Mutational analysis of a minibinder against thioredoxin

Thioredoxin is a small redox protein that reduces disulfide bonds in other proteins. The site considered here consists mostly of loops, bordered by helix and strand.

Target sequence: MQIACPHCQTQNRVEDTRLAEEPNCGACHKPLLSGAPLAVDEAQFQTLIKTLARPIIVDCWATWCGPCQSFAPAYASAAEHFAGKATFLKVDTDQQQNLSGALRIRSIPTILVFEGGREIDRVNGAMSSGQFKAWLTQFF

Starting sequence of the 89-residue binder: HHYHMSERARRELEELMERIHELIERRSGFGGAIYRFKGLIDRVVRDEEAWEEFHERIMRLMFRVKDPEIRRFLAELYERVYYEYALNQ

Computed backbone of the complex, before any changes:
Amino acid sequence: MQIACPHCQTQNRVEDTRLAEEPNCGACHKPLLSGAPLAVDEAQFQTLIKTLARPIIVDCWATWCGPCQSFAPAYASAAEHFAGKATFLKVDTDQQQNLSGALRIRSIPTILVFEGGREIDRVNGAMSSGQFKAWLTQFF
Amino acid sequence: HHYHMSERARRELEELMERIHELIERRSGFGGAIYRFKGLIDRVVRDEEAWEEFHERIMRLMFRVKDPEIRRFLAELYERVYYEYALNQ
Repeated sequence: MQIACPHCQTQNRVEDTRLAEEPNCGACHKPLLSGAPLAVDEAQFQTLIKTLARPIIVDCWATWCGPCQSFAPAYASAAEHFAGKATFLKVDTDQQQNLSGALRIRSIPTILVFEGGREIDRVNGAMSSGQFKAWLTQFF
Repeated sequence: HHYHMSERARRELEELMERIHELIERRSGFGGAIYRFKGLIDRVVRDEEAWEEFHERIMRLMFRVKDPEIRRFLAELYERVYYEYALNQ
């Protein structure tokens, strides 16, 4: 799997069988799947939810969506705050329309929680940073 | 069509969408349009299925429309309708 490091944007190649081993970026040495939101396509999304045992949080957004842009700092802050406890993904619903349809996204932003390869919760709409972190604590 | 959407909400959603398409076709009249649509917006956001259909139709438009001015109007419209929807949650 090719992964653009969410911390420094360097491209990394990680074998799918090694994704659960806490792979680090070859350039900046930070964890590729922790500490910052990772942008994913449909194939990367499907592989990660199937492979990782810890919770996966997903922000479904679009570049033109004002409420999505306003929420992005809170999402990034939570990814840093819960580093090591969950993987935070972001899905551009304009570029990933098949995935958005499969996830039944009917509002943006929408935040999904996956565990064990299954969606276990979702929230429609932006939250304050404090509300979002409080909501997430129930899954860790 | 959704089985649970009220007939009134469906009519108001369709009227709102028709007026949006009319502005897009004319490429004009975007100024003040959101205020002119307020009554229709208030009705659409009170019906969950009407909101979801509105979201889906705007997403489809944003995918097809390339004109930056039209895209900016649609984005501003979505943001306004979204915040009205959020107030009703």

On the target, W64, T93, D94, the stretch from I105 to P109, G125 and A126 lie in loops; P67, S70, Q97 and S100 lie in helices; and N124 lies in a strand. The binder faces this surface with helices 3 and 4. All structures and changes in binding described here are computed predictions, with none measured in the laboratory. Each step mutates the working design, meaning the best variant so far, and is judged against it.

Step 1. Carrying Y82R, the binder is predicted to bind far worse than the starting design. Y82, in helix 4, rests against the target's P67 and P109, whereas the arginine variant cannot be placed reliably on the target. Proline rings pack well against aromatic faces, and a flexible, charged side chain is probably a poor substitute. The starting design remains the working design.

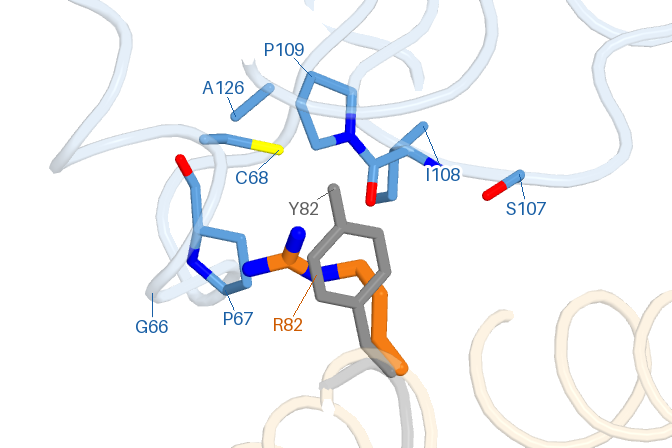
Y82R laid onto the earlier design's pose, with the old side chain in gray, the new one in orange and target residues, including P67, I108 and P109, in blue. The close-ups each come from a single predicted structure, whose polar contacts are dashed; the text counts only contacts that most of the models share.

Step 2. The next variant carries E52F and is predicted to outperform the working design by a wide margin. Both side chains at this helix 3 position lie against the target's R106, but phenylalanine offers a flat face that may suit the guanidinium group and the hydrocarbon stem of arginine. Elsewhere, the binder's E49 gains a salt bridge to R106, and its I58 meets the target's W64. E52F is carried forward.

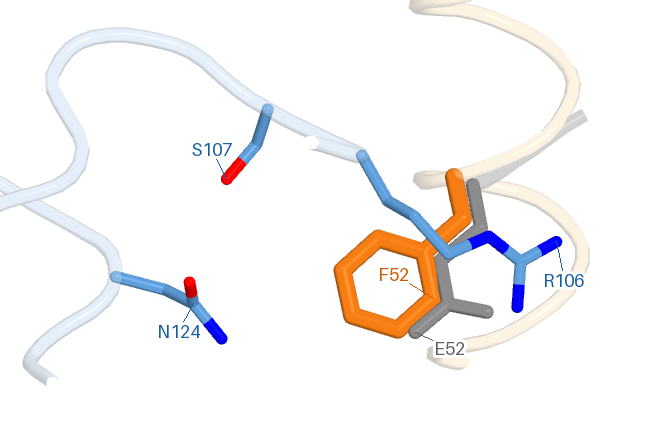
E52F beside the target's R106, S107 and N124.

Step 3. What E79P does is sharply reduce predicted binding. Proline still touches the target's P67, as glutamate does, but the binder shifts: I58 leaves the target's W64, and Y82 loses both its contact with P109 and its hydrogen bond to the A126 backbone. Proline lacks the amide hydrogen needed within a helix and plausibly distorts helix 4. The mutation is discarded.

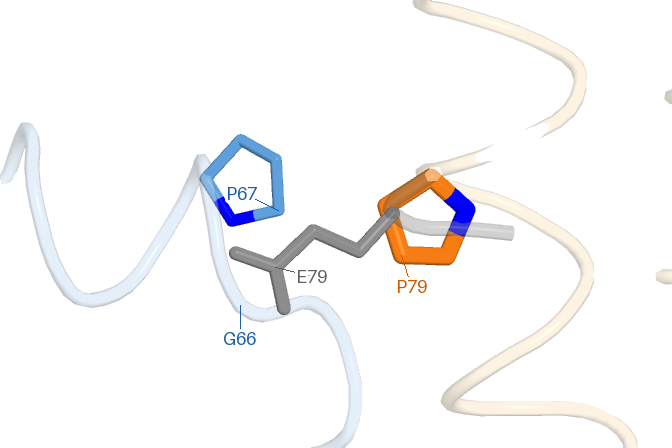
E79P beside the target's G66 and P67.

Step 4. The E79D variant is expected to associate with the target less readily than the working design. Aspartate keeps the charge but is a methylene shorter, and it only grazes the target's P67, against which glutamate packs. The lost packing may account for the decline, as may a charge held closer to the helix backbone. E79 stays.

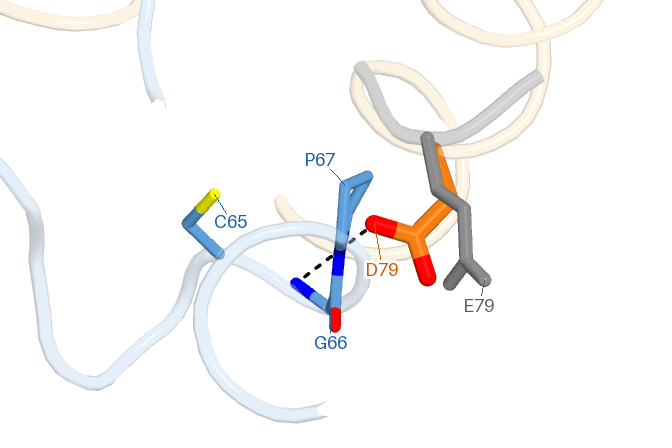
E79D with the target's C65, G66 and P67.

Step 5. With M62L in helix 3, the binder is modelled as binding far worse than the working design. Leucine contacts the target's W64 just as methionine does, but the binder's nearby I58 loses its hold on that ring. The unbranched, flexible methionine may fit around the indole more easily, although so small a change in contacts does not fully explain so large a loss. M62 is retained.

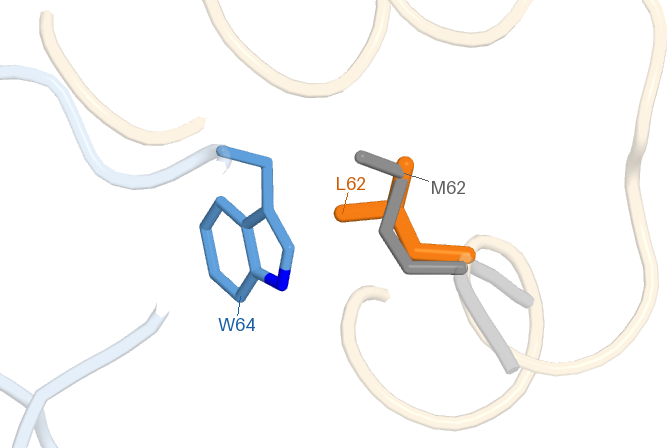
M62L against the target's W64.

Step 6. This variant combines W51F, F63R and E79S, and it surpasses the working design in predicted binding. Each position keeps its target partner: S107 for residue 51 and Q97 for residue 63, both in helix 3, and P67 for residue 79. The binder's Y82 resettles, gaining contact with S107 and I108 and a hydrogen bond to the P109 backbone, while giving up its packing against G125 and its bond to A126. The binder's M59 also leaves T93. Smaller side chains at 51 and 79 may allow this adjustment, but no single mutation can be credited. All three are carried forward.

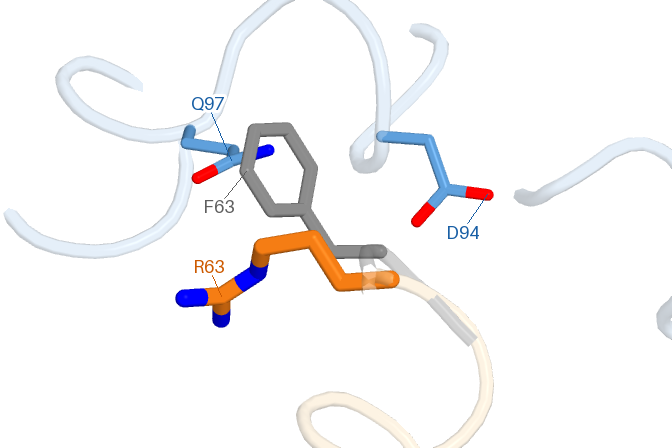
F63R near the target's D94 and Q97.

Step 7. The joint effect of F52D, I58V and Y82M is a large drop in predicted binding. No dependable complex emerges. In the working design, F52 covers the target's R106, I58 brushes W64, and Y82 sits among P67, S107, I108 and P109 while hydrogen bonding to the backbone of P109 and G125. Removing both aromatic rings is a likely cause, though the contributions cannot be separated. The working design is unchanged.

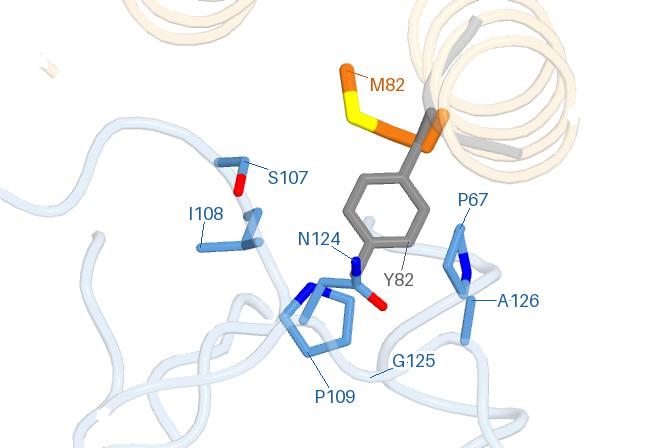
Y82M laid onto the earlier design's pose, among target residues including P67, I108, P109 and G125.

Step 8. The S79V variant is predicted to associate far less readily than the working design. Serine packs against the target's P67, whereas valine only skims G66 and P67. The binder's A75 loses W64, and its Y82 moves from S107 and I108 toward G125 and the A126 backbone. Branching next to the backbone may keep helix 4 from seating closely here. S79 is kept.

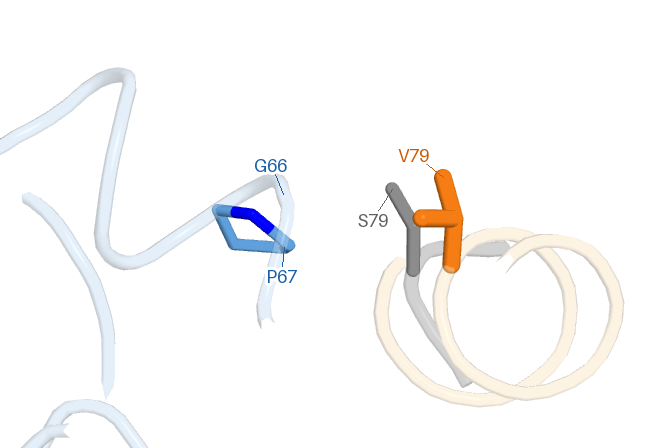
S79V beside the target's G66 and P67.

Step 9. Carrying Y82E, the binder is computed to bind far worse than the working design. Glutamate keeps only the contact with the target's P67, losing the tyrosine's packing along S107 to P109 and its backbone hydrogen bonds. The binder's adjacent Y83 also parts from P67 and A126. Since side chains of either charge fare badly at position 82, this pocket appears to favor a neutral ring bearing a hydroxyl. Y82 stays.

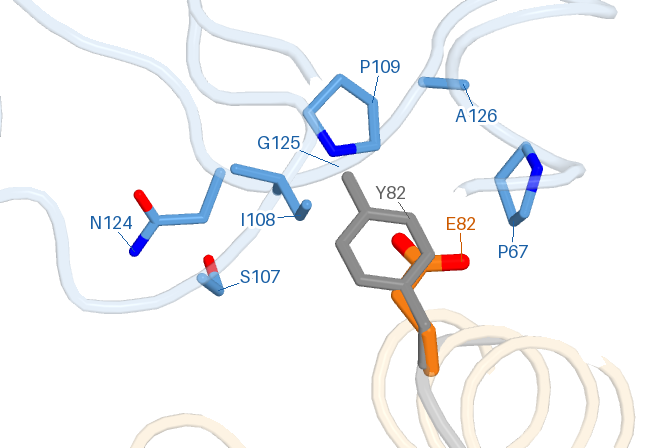
Y82E among target residues including P67, S107, P109 and G125.

Step 10. Here the binder carries E49S, F52V and R71K, and it falls far short of the working design in predicted binding. Its position on the target becomes uncertain. Serine cannot reproduce the salt bridge from E49 to the target's R106, and valine lacks the broad face that F52 presents to the same arginine. R71, in helix 4, has only a glancing contact with W64, so the changes around R106 are the likelier cause, though none is isolated. The set is dropped.

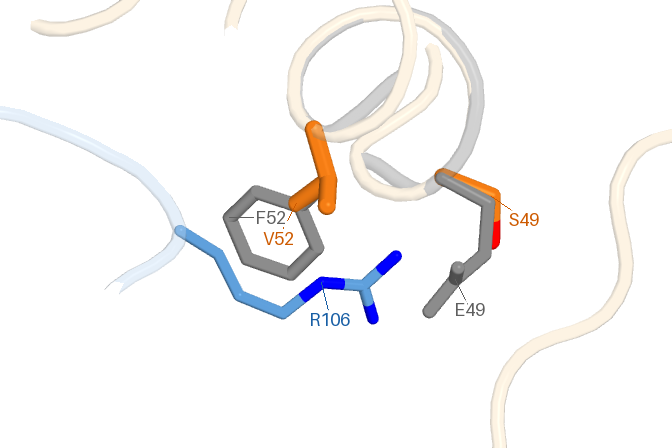
F52V and E49S laid onto the earlier design's pose, beside the target's R106.

Step 11. What H1Q, F51D and F52W do together is greatly weaken predicted binding. Residue 1, in a loop, makes no lasting target contact in either form. Aspartate at 51 loses the phenylalanine's contact with the target's S107, while tryptophan at 52 still lies against R106. The binder's E56 now engages R106 and its M59 reaches S107, but E49 loses its salt bridge and H55 leaves R106 and I108. Helix 3 seems to settle less favorably on this loop, whether because of the new charge, the larger ring or both. None of the mutations is kept.

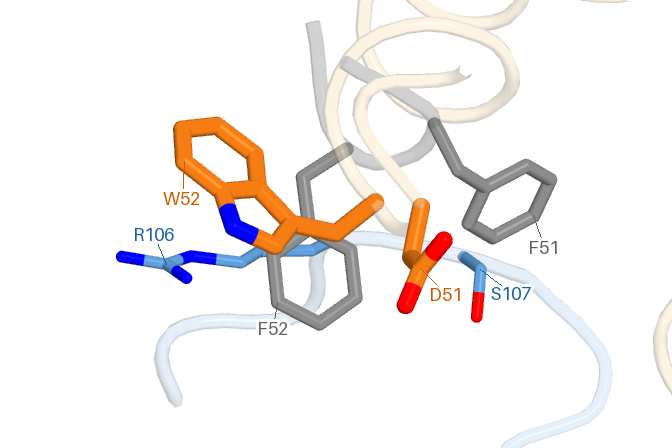
F52W and F51D with the target's R106 and S107.

Step 12. The H55S variant is expected to associate more readily than the working design. Histidine at this helix 3 position contacts the target's R106, S107 and I108, whereas serine keeps S107 and forms a hydrogen bond to the R106 backbone. The binder's F52 now reaches S107 as well, and its E56 both packs against R106 and forms a salt bridge with it. A small polar side chain probably lets the helix draw closer to the loop. H55S joins the working design.

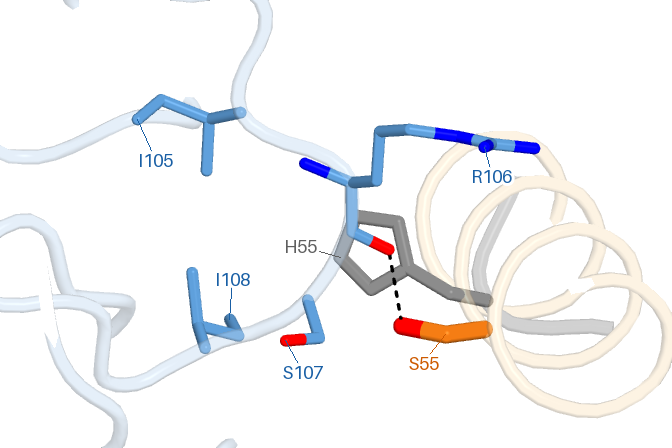
H55S facing the target's I105, R106, S107 and I108.

Step 13. With Y3D, the binder is predicted to bind about as well as the working design. Y3 lies in a loop near the binder's N terminus and only brushes the target's R106, and aspartate makes no persistent contact. The position appears too peripheral for either the ring or the charge to matter much. The mutation is not adopted.

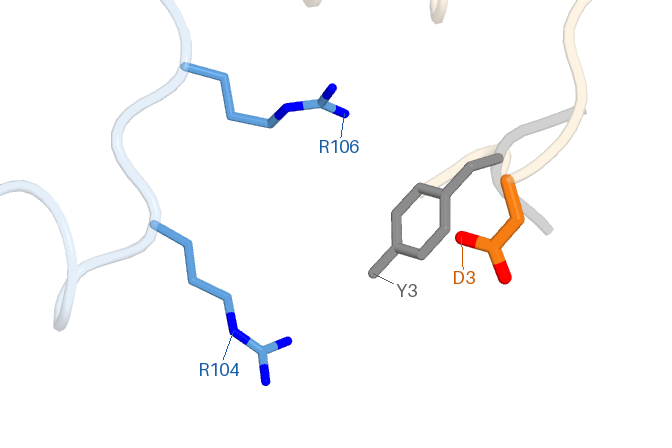
Y3D with the target's R104 and R106.

Step 14. This variant bears F52E, M59H and R71Y, and it is predicted to underperform the working design severely. It has no well-defined bound arrangement. F52E undoes the favorable mutation of step 2, M59H puts a polar ring in helix 3 where methionine spans the target's W64 and I108, and R71Y alters a marginal contact with W64. The first two plausibly remove useful nonpolar packing, but their shares are unknown. The working design stands.

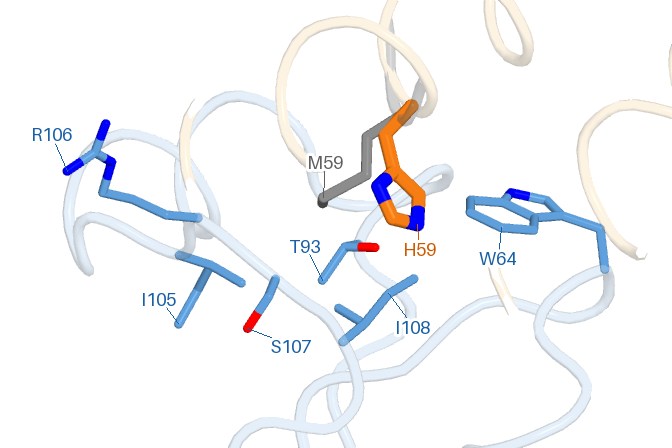
M59H laid onto the earlier design's pose, among target residues including W64, T93 and I108.

Step 15. What A86G does is leave predicted binding essentially as it was. The alanine, in helix 4, lightly touches the target's N124 and A126, and glycine has no steady partner. The binder's F52 gains N124, while its Y82 adds packing against G125 and trades its backbone hydrogen bond with P109 for one with A126. These small changes may offset one another. A86 is retained.

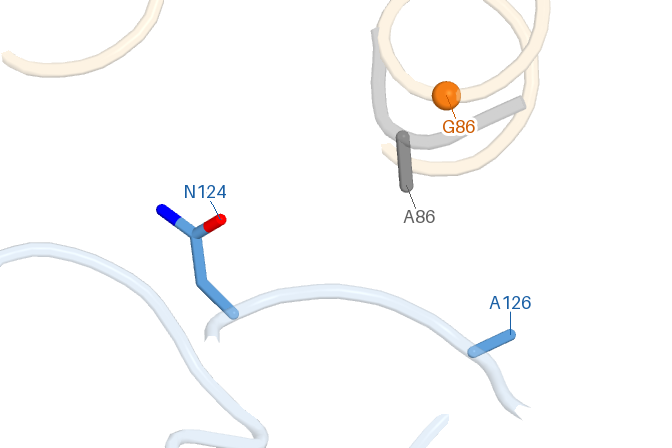
A86G near the target's N124 and A126.

Step 16. The variant with F51Y, E53N and S79N is expected to associate about as readily as the working design. Tyrosine at 51 loosens the contact with the target's S107, and residue 53, in helix 3, stays at the fringe of R106. Asparagine at 79 keeps P67 and adds a hydrogen bond to the G66 backbone. The binder's F52 gains N124, and its Y82 exchanges contact with I108 and bonds to P109 and G125 for packing against G125 and a bond to the A126 backbone. Gains and losses apparently balance, and the set is not adopted.

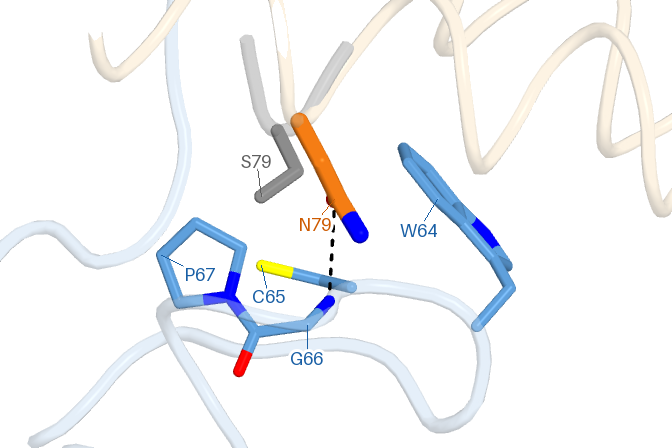
S79N with the target's W64, C65, G66 and P67.

The best design of the series is that of step 12, which differs from the start by W51F, E52F, H55S, F63R and E79S. It is predicted to bind far better than the starting design, and its interface is modelled with confidence.

Final sequence: HHYHMSERARRELEELMERIHELIERRSGFGGAIYRFKGLIDRVVRDEEAFFEFSERIMRLMRRVKDPEIRRFLAELYSRVYYEYALNQ

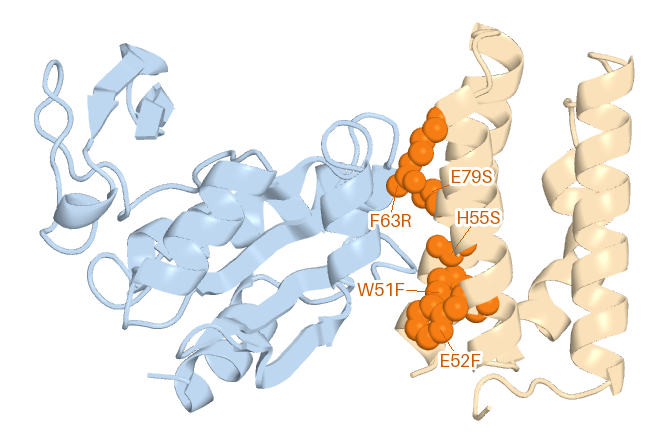
The final complex, with the target in pale blue, the binder in pale orange and the side chains that differ from the start as orange spheres.

The predictions favor a binder that holds the target's loop from R106 to P109 while covering W64 and P67. On helix 3, they favor phenylalanine at 52 against R106, flanked by the acidic E49 and E56, and a small hydrogen-bonding serine at 55. Methionines at 59 and 62 cover W64 together with A75 and Y78 of helix 4, and Y78 also bonds to the I108 backbone. Tyrosine is preferred at 82, where it packs against P67, I108 and P109 and bonds to the target backbone, while S79 and Y83 complete the cover of P67. F51 meets S107, and R63 contacts Q97, bonds to the T93 backbone and forms a salt bridge with D94, although F51, R63 and S79 are supported only as a group.

The predictions disfavor charged residues at 82, leucine at 62, and proline, valine or, less severely, aspartate at 79. Every combination that replaces F52 also fares much worse, including those with aspartate at 51 or histidine at 59. The peripheral positions 3 and 86 tolerate the mutations tried, with no predicted gain.